# Antibody mutations at the interface with a YbjN domain-containing protein

The target is a YbjN domain-containing protein from Acidiferrobacter.

Target sequence: MKVSDIENYPGLQNMVTAVLDDMELTHQTLDAEYIVLRLSADSGILSCQIHTEDEDGWRCLAITVAAPSYVPKARFAEVSEWVIRRNYSLRVGAYHLDHGDGEVQYRINALLGDSLATPEIVQANLITALQMMDRAVPEVMAVAFGDQTVLQVITDADKIDADNDEAAASPLQ

Starting antibody Fv, with heavy (HC) and light (LC) chains each numbered sequentially: VH: EVQLVESGGGLVQPGGSLRLSCAASGYTFTNYYIHWVRQAPGKGLEWIGGINTNGGSAIFSPKFKGRFTISADTSKNTAYLQMNSLRAEDTAVYYCARVNFDSPLSYWGQGTLVTVSS VL: DIQMTQSPSSLSASVGDRVTITCRASSSDYYDLLHWYQQKPGKAPKLLIYSDSKLRSGVPSRFSGSRSGTDFTLTISSLQPEDFATYYCQQKNYDTRVFTFGQGTKVEIK

The two are predicted to dock like this:
Amino acid sequence: MKVSDIENYPGLQNMVTAVLDDMELTHQTLDAEYIVLRLSADSGILSCQIHTEDEDGWRCLAITVAAPSYVPKARFAEVSEWVIRRNYSLRVGAYHLDHGDGEVQYRINALLGDSLATPEIVQANLITALQMMDRAVPEVMAVAFGDQTVLQVITDADKIDADNDEAAASPLQ
Amino acid sequence: EVQLVESGGGLVQPGGSLRLSCAASGYTFTNYYIHWVRQAPGKGLEWIGGINTNGGSAIFSPKFKGRFTISADTSKNTAYLQMNSLRAEDTAVYYCARVNFDSPLSYWGQGTLVTVSS
Amino acid sequence: DIQMTQSPSSLSASVGDRVTITCRASSSDYYDLLHWYQQKPGKAPKLLIYSDSKLRSGVPSRFSGSRSGTDFTLTISSLQPEDFATYYCQQKNYDTRVFTFGQGTKVEIK
Repeated sequence: MKVSDIENYPGLQNMVTAVLDDMELTHQTLDAEYIVLRLSADSGILSCQIHTEDEDGWRCLAITVAAPSYVPKARFAEVSEWVIRRNYSLRVGAYHLDHGDGEVQYRINALLGDSLATPEIVQANLITALQMMDRAVPEVMAVAFGDQTVLQVITDADKIDADNDEAAASPLQ
Repeated sequence: EVQLVESGGGLVQPGGSLRLSCAASGYTFTNYYIHWVRQAPGKGLEWIGGINTNGGSAIFSPKFKGRFTISADTSKNTAYLQMNSLRAEDTAVYYCARVNFDSPLSYWGQGTLVTVSS
Repeated sequence: DIQMTQSPSSLSASVGDRVTITCRASSSDYYDLLHWYQQKPGKAPKLLIYSDSKLRSGVPSRFSGSRSGTDFTLTISSLQPEDFATYYCQQKNYDTRVFTFGQGTKVEIK
């Protein structure tokens, strides 16, 4: 089913807003293409930006979640290595380091084209982006501000995940 | 349809222990937090704590830290409240509720009664 | 953490009355948002208003919420028979993630 087949399609941004309201998440619409949220999560305060692009029936949904702290310039090389190592295993989205200011982001882009997004697709991408950054922040902080190597940080984090899986009562990933 | 069902309440002696369960259905369990709230007879609502079901991190009201623990089993879509060293003032209806990250307590179970009495 | 005082602790009102319930919080932080819940005897609480003033889907428009500094108000513009209940406010400390409930306001039939 395509958007062009539907006379009363509500639009991508209106669908995103409805999903956020149904989730009871506080958000602010900046303009016709941007919605922002700030959330208190396990790792701290996460900033989320949702870009709803709709150009002549071509649509893109982009969800970006920023880490709460900026990486100091002296540590860009190490955080860049962390980014490359983590991204290698990802099936959706990617981590990014902005070399202009040290901001670390996780971003999912869904190119929809003429296809219809569903509320379930919007919700799945939003929750994924939030969870992926929330889990990453402790690692980024350890690399950026700690004294461990990138490989030590990743190895320790993966060991914790494996140990949680072996607990059997509460497999966490 | 989102459902939360508490179980495991009952009569327990002072000093005893009890584990409550919150069975969740109708949604993806690991996408949401589970929180516990209690209400003593004739009294107001009191927040106990919550857990990130996609990480296992728990937070607690300072009042309950040390006596109560919260856990989750994602294979059973169930969160648990373990209560130890129970006292008469812990007599209450215990609710679980679902939270979307930073959202309010949107969906609640019907509660389970815990009575601590000799 | 947040200290909250809810007032009044109880009130009596008639169907059709305008009812106002106030929560005063110790925090004026913009991100320490306040939520309102309704609870009937023997039932779980229900969310009415979230983020100070936003009406949850399915909640009648006679309910409204507002904020002025550290003072938060729930208003029922024209009380209905099904509105006789206990009302709670709740805030979440944005930095600590600790939840605090007000003491409750019981709305009784006059």

All structures and outcomes described here are computed predictions of the interface, not measurements.

## 1. HC N31F and HC D102N

HC Asn31, in CDR-H1, rests against the target's Ile127, while HC Asp102, in CDR-H3, contacts its Leu39 and Ser40 and hydrogen-bonds to the Ser40 backbone. Mutating both is expected to make little difference, and the starting design stays. The antibody docks differently, with HC Phe31 against target residues Arg38, Leu39, Ser40 and Ile45, and HC Asn102 only grazing Ile127 and Gln131. The rearrangement obscures each mutation's contribution.

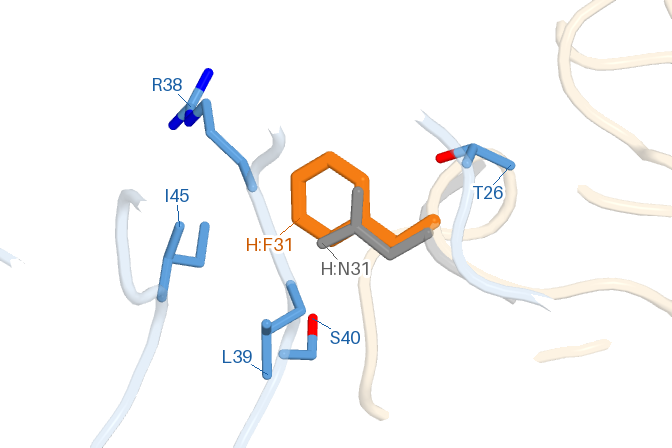
HC N31F near target Arg38, Leu39, Ser40 and Ile45, with the old binder overlaid on the new pose (old side chain gray, new orange, target blue). Only one of the repeated predictions is pictured each time, with dashes for its possible hydrogen bonds; the description keeps to bonds found in a majority of the models.

## 2. LC K92A and LC R97E

In CDR-L3, LC Lys92 brushes the target's Ser40, and LC Arg97 contacts its Ala41 and forms a salt bridge with Asp42. These mutations are expected to hurt badly. No reliable binding mode emerges, plausibly because two positive charges vanish and a negative one arrives near the target's aspartate.

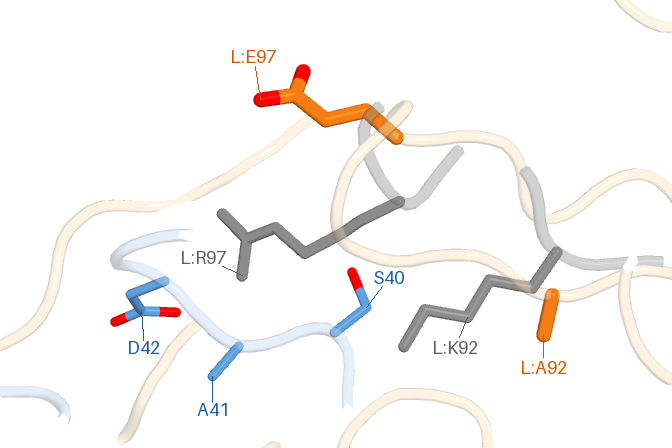
LC R97E and K92A overlaid on the earlier pose, beside target Ser40, Ala41 and Asp42.

## 3. LC Y50V and LC K54R

The framework residue LC Tyr50 lies against the target's Glu24, and LC Lys54, in CDR-L2, skims its Thr26 and His27. The predicted effect is neutral, so neither mutation is kept. LC Val50 hardly reaches Glu24, whereas LC Arg54 forms salt bridges with both Asp21 and Glu24 on the target. The added charge pairing may offset the lost aromatic contact.

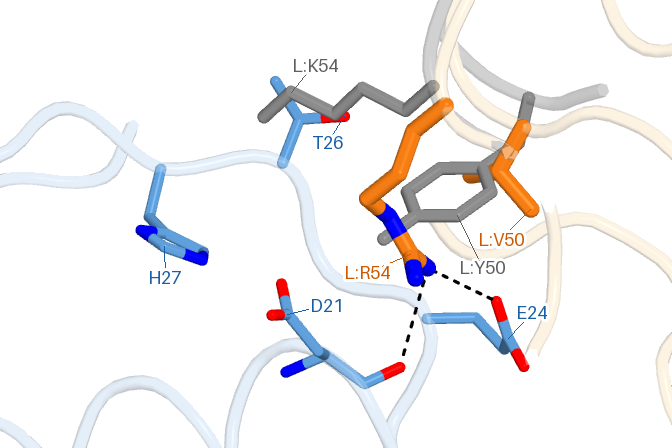
LC K54R and Y50V with target Asp21, Glu24, Thr26 and His27.

## 4. HC T53S and LC L33S

HC Thr53, in CDR-H2, has no persistent target contact, while LC Leu33, in CDR-L1, leans on the target's Thr26. Replacing both with serine is expected neither to help nor to hurt, and the starting design remains. HC Ser53 stays uninvolved, and LC Ser33 hydrogen-bonds to Thr26. With both a methyl and a hydroxyl, threonine can plausibly accommodate either kind of partner.

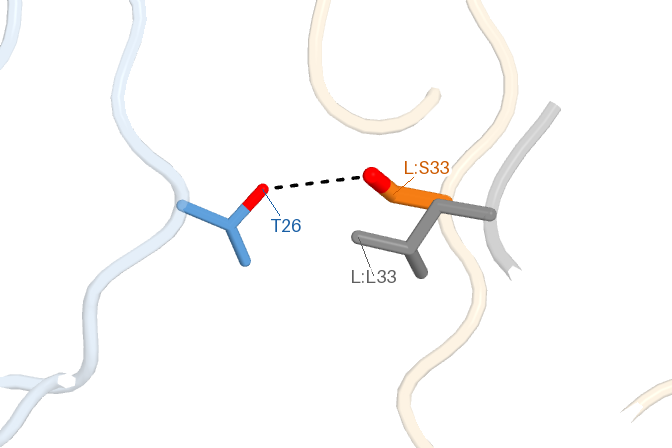
LC L33S beside target Thr26.

## 5. HC N52R and HC S57V

In CDR-H2, HC Asn52 hydrogen-bonds to the target's Asp42, which HC Ser57 only brushes. This pair is expected to hurt. HC Arg52 gains salt bridges with target Asp42 and Asp134 but also approaches Arg135, while HC Val57 remains marginal. Repulsion between the arginines may outweigh the new attractions.

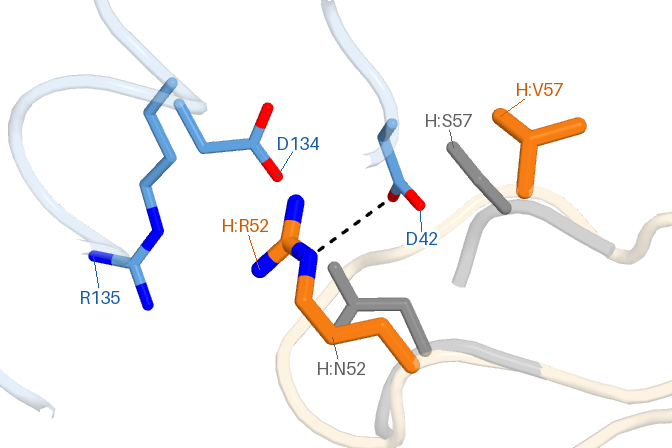
HC N52R and S57V with target Asp42, Asp134 and Arg135.

## 6. HC S57N and LC Y50R

HC Ser57 lies at the fringe of the target's Asp42, and LC Tyr50 sits against its Glu24. The prediction is that these mutations hurt severely. Yet HC Asn57 hydrogen-bonds to Asp42, and LC Arg50 keeps the Glu24 contact while forming a salt bridge with target Asp21. LC Leu47 loses touch with Glu24, but the contacts do not explain so large a setback.

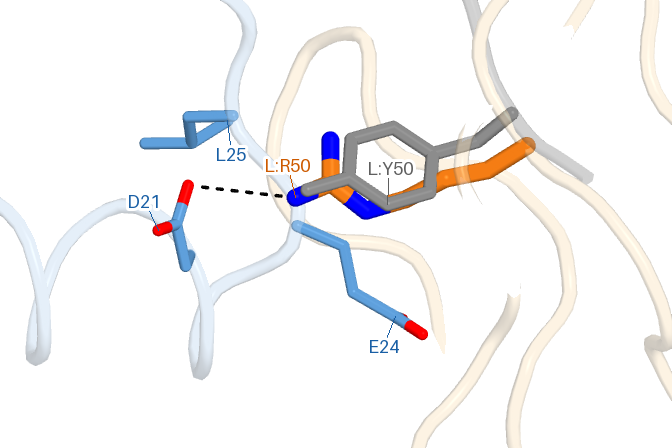
LC Y50R near target Asp21, Glu24 and Leu25.

## 7. HC S103G and LC L33D

HC Ser103, in CDR-H3, contacts the target's Glu24, and LC Leu33 its Thr26. No appreciable change is expected, and the pair is set aside. HC Gly103 largely gives up Glu24, while LC Asp33 hydrogen-bonds to Thr26, as serine did in step 4. Neither original side chain appears essential.

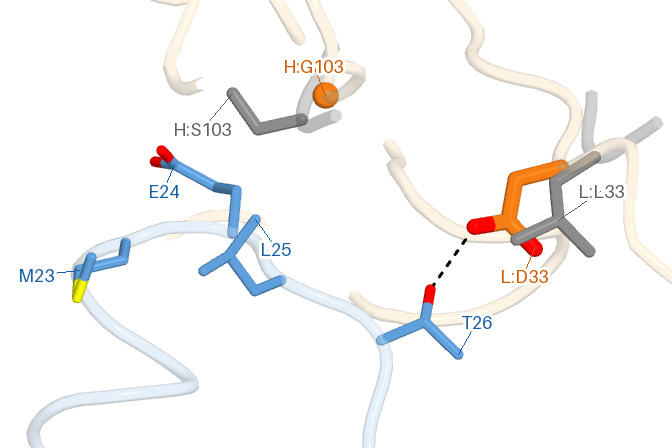
HC S103G and LC L33D along target residues Met23 to Thr26.

## 8. HC F101H and LC K92E

HC Phe101, in CDR-H3, nestles against the target's Leu130, and LC Lys92 lightly touches its Ser40. Together the mutations are expected to hurt greatly. The complex cannot be modelled with confidence. Polar histidine may suit the hydrophobic surface poorly, although LC Lys92 was also replaced in step 2, so its loss could matter too.

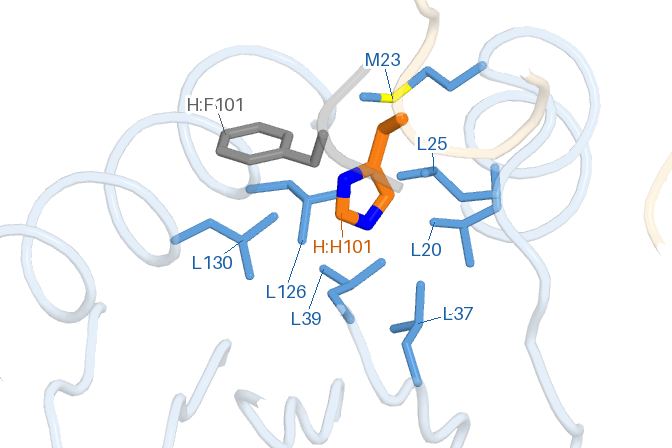
HC F101H overlaid on the earlier pose, among target residues including Met23, Leu25, Leu39 and Leu130.

## 9. HC G55A and HC S106K

HC Gly55, in CDR-H2, makes no lasting target contact, and HC Ser106, in CDR-H3, hydrogen-bonds to the target's Glu24. The expected effect is to hurt binding. HC Ala55 forms a backbone hydrogen bond with target Asn164, and HC Lys106 bonds to the Asp22 backbone and pairs with Glu24. However, LC Arg56 loses its own salt bridge to Glu24, suggesting that the lysine displaces an established partner.

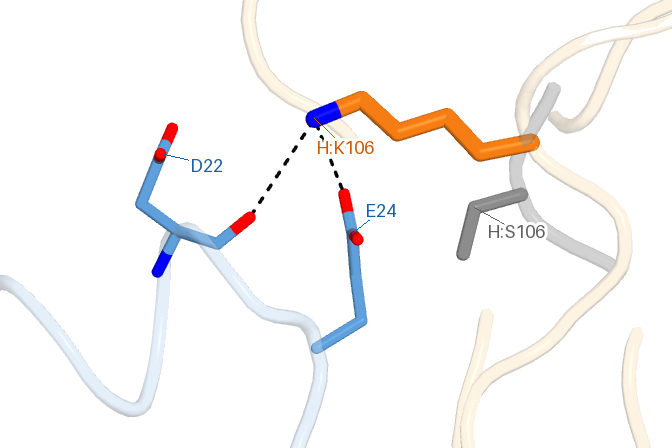
HC S106K with target Asp22 and Glu24.

## 10. HC Y33S and HC T53S

HC Tyr33, in CDR-H1, hydrogen-bonds to the target's Asp42, whereas HC Thr53 has no stable partner. Shrinking both is expected to hurt. Neither serine holds a target contact, and HC Asn52 no longer sits snugly against Asp42. Since HC T53S was part of a neutral pair in step 4, losing the tyrosine's reach is the likelier cause.

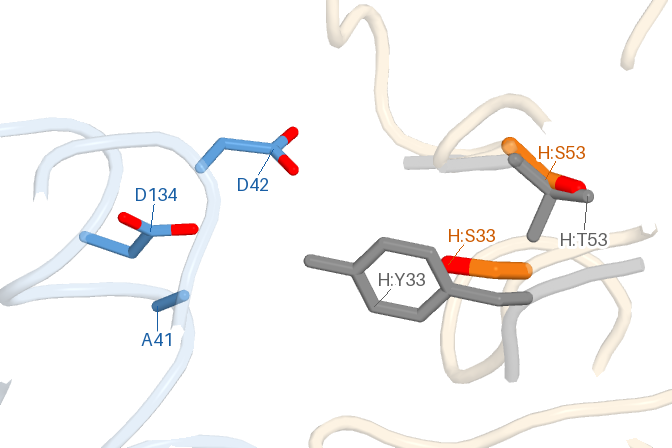
HC Y33S and T53S near target Ala41, Asp42 and Asp134.

## 11. HC N31F and HC S103G

HC Asn31 touches the target's Ile127, and HC Ser103 its Glu24. This combination is expected to help, and it becomes the best design so far. HC Phe31 spreads across Gln123, Ala124 and Ile127 on a target helix, while HC Gly103 barely reaches Glu24. Elsewhere, LC Lys92 gains a hydrogen bond to the target's Ser40 backbone. Covering a partly hydrophobic surface with an aromatic ring probably contributes, but each mutation previously appeared in a neutral pair, so neither earns sole credit.

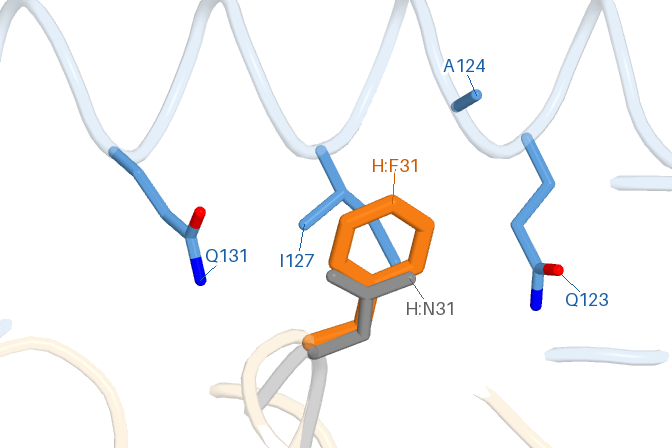
HC N31F with target Gln123, Ala124, Ile127 and Gln131.

## 12. HC F31N and HC D102L

In the best design so far, HC Phe31 covers the target's Gln123, Ala124 and Ile127, and HC Asp102 lies against its Leu39 and Ser40. Restoring the asparagine while introducing leucine is expected to hurt substantially. The pose shifts: HC Asn31 retains only Ile127, and HC Leu102 meets target Leu25, Thr26 and Leu39. Reduced helix coverage and the loss of a polar group in CDR-H3 may both contribute.

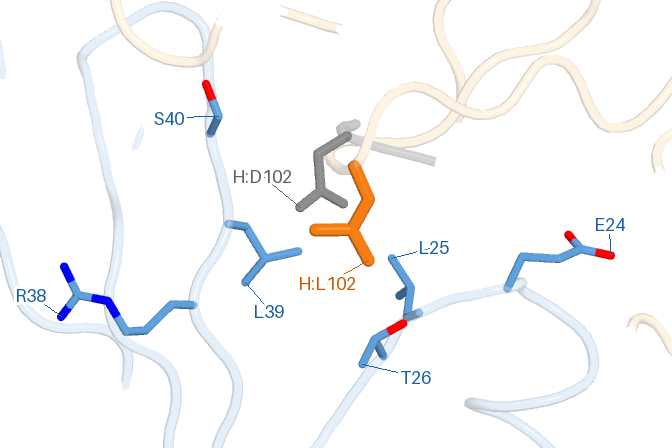
HC D102L near target Leu25, Thr26, Leu39 and Ser40.

## 13. HC N100K and HC D102S

In CDR-H3, HC Asn100 rests on the target's Leu25, and HC Asp102 on its Leu39 and Ser40. Here the mutations are expected to hurt a great deal, and are discarded. No dependable pose is found. A long, charged lysine may fit poorly beside these leucines, though the aspartate's removal could equally be responsible.

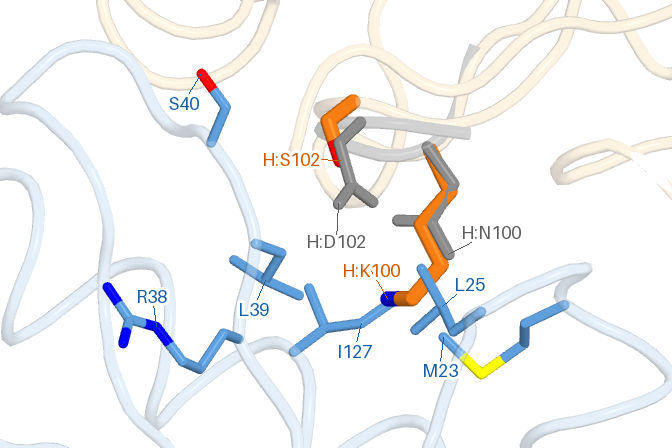
HC D102S and N100K overlaid on the earlier pose, near target Met23, Leu25, Leu39 and Ser40.

## 14. HC G55S and HC A58T

In CDR-H2, HC Gly55 now hydrogen-bonds through its backbone to the target's Asn164, while HC Ala58 has no consistent contact. These mutations are expected to help, and both are kept. HC Ser55 preserves the backbone bond, HC Thr58 stays clear of the target, and LC Tyr94 loses a backbone bond to target Ser40. The contacts leave the gain unexplained, although a steadier loop is possible.

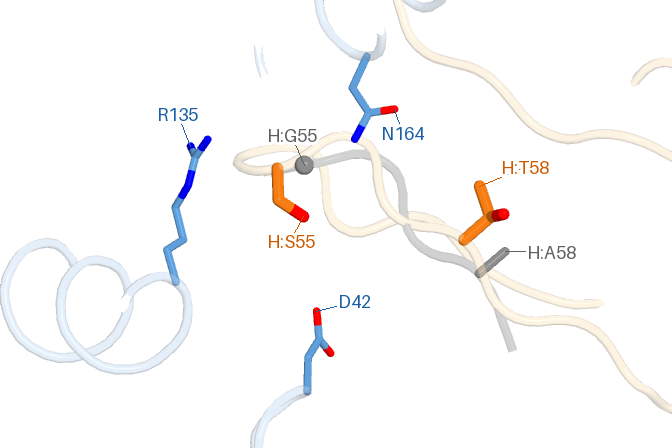
HC G55S and A58T with target Asp42, Arg135 and Asn164.

## What the target favors

The best design overall carries HC N31F, G55S, A58T and S103G. It has a confidently modelled interface and is predicted to be far better than the start.

Final sequence: VH: EVQLVESGGGLVQPGGSLRLSCAASGYTFTFYYIHWVRQAPGKGLEWIGGINTNSGSTIFSPKFKGRFTISADTSKNTAYLQMNSLRAEDTAVYYCARVNFDGPLSYWGQGTLVTVSS VL: DIQMTQSPSSLSASVGDRVTITCRASSSDYYDLLHWYQQKPGKAPKLLIYSDSKLRSGVPSRFSGSRSGTDFTLTISSLQPEDFATYYCQQKNYDTRVFTFGQGTKVEIK

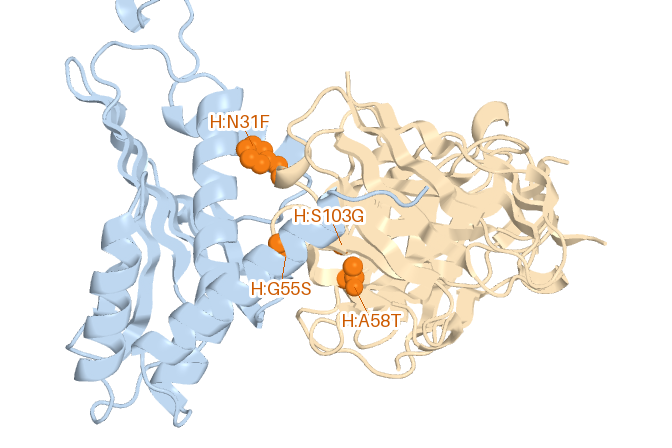
The final complex, with the target pale blue, the antibody pale orange and the mutated side chains as orange spheres.

The predictions favor aromatic side chains on the target's hydrophobic surfaces: HC Phe31 over Ala124 and Ile127, and HC Phe101 against Leu39, Ala41 and Leu130. The target's Asp42 suits hydrogen-bond donors at HC Tyr33 and Asn52 and a positive charge at LC Arg97, with LC Lys92 bonding to the nearby Ser40 backbone. Its Glu24 is held by a salt bridge from LC Arg56, while the compact, polar HC Asn100 and Asp102 bond to the backbone of that same target loop. Small residues fit at HC 55 and 103, and LC 33 appears permissive.

Because mutations came in pairs, the cautions are inferences. The predictions disfavor removing the positive charges of CDR-L3, shortening HC Tyr33 or disturbing HC 100 to 102. They also discourage new positive charges that approach the target's Arg135 or compete for its Glu24, since an extra salt bridge does not by itself make a better design.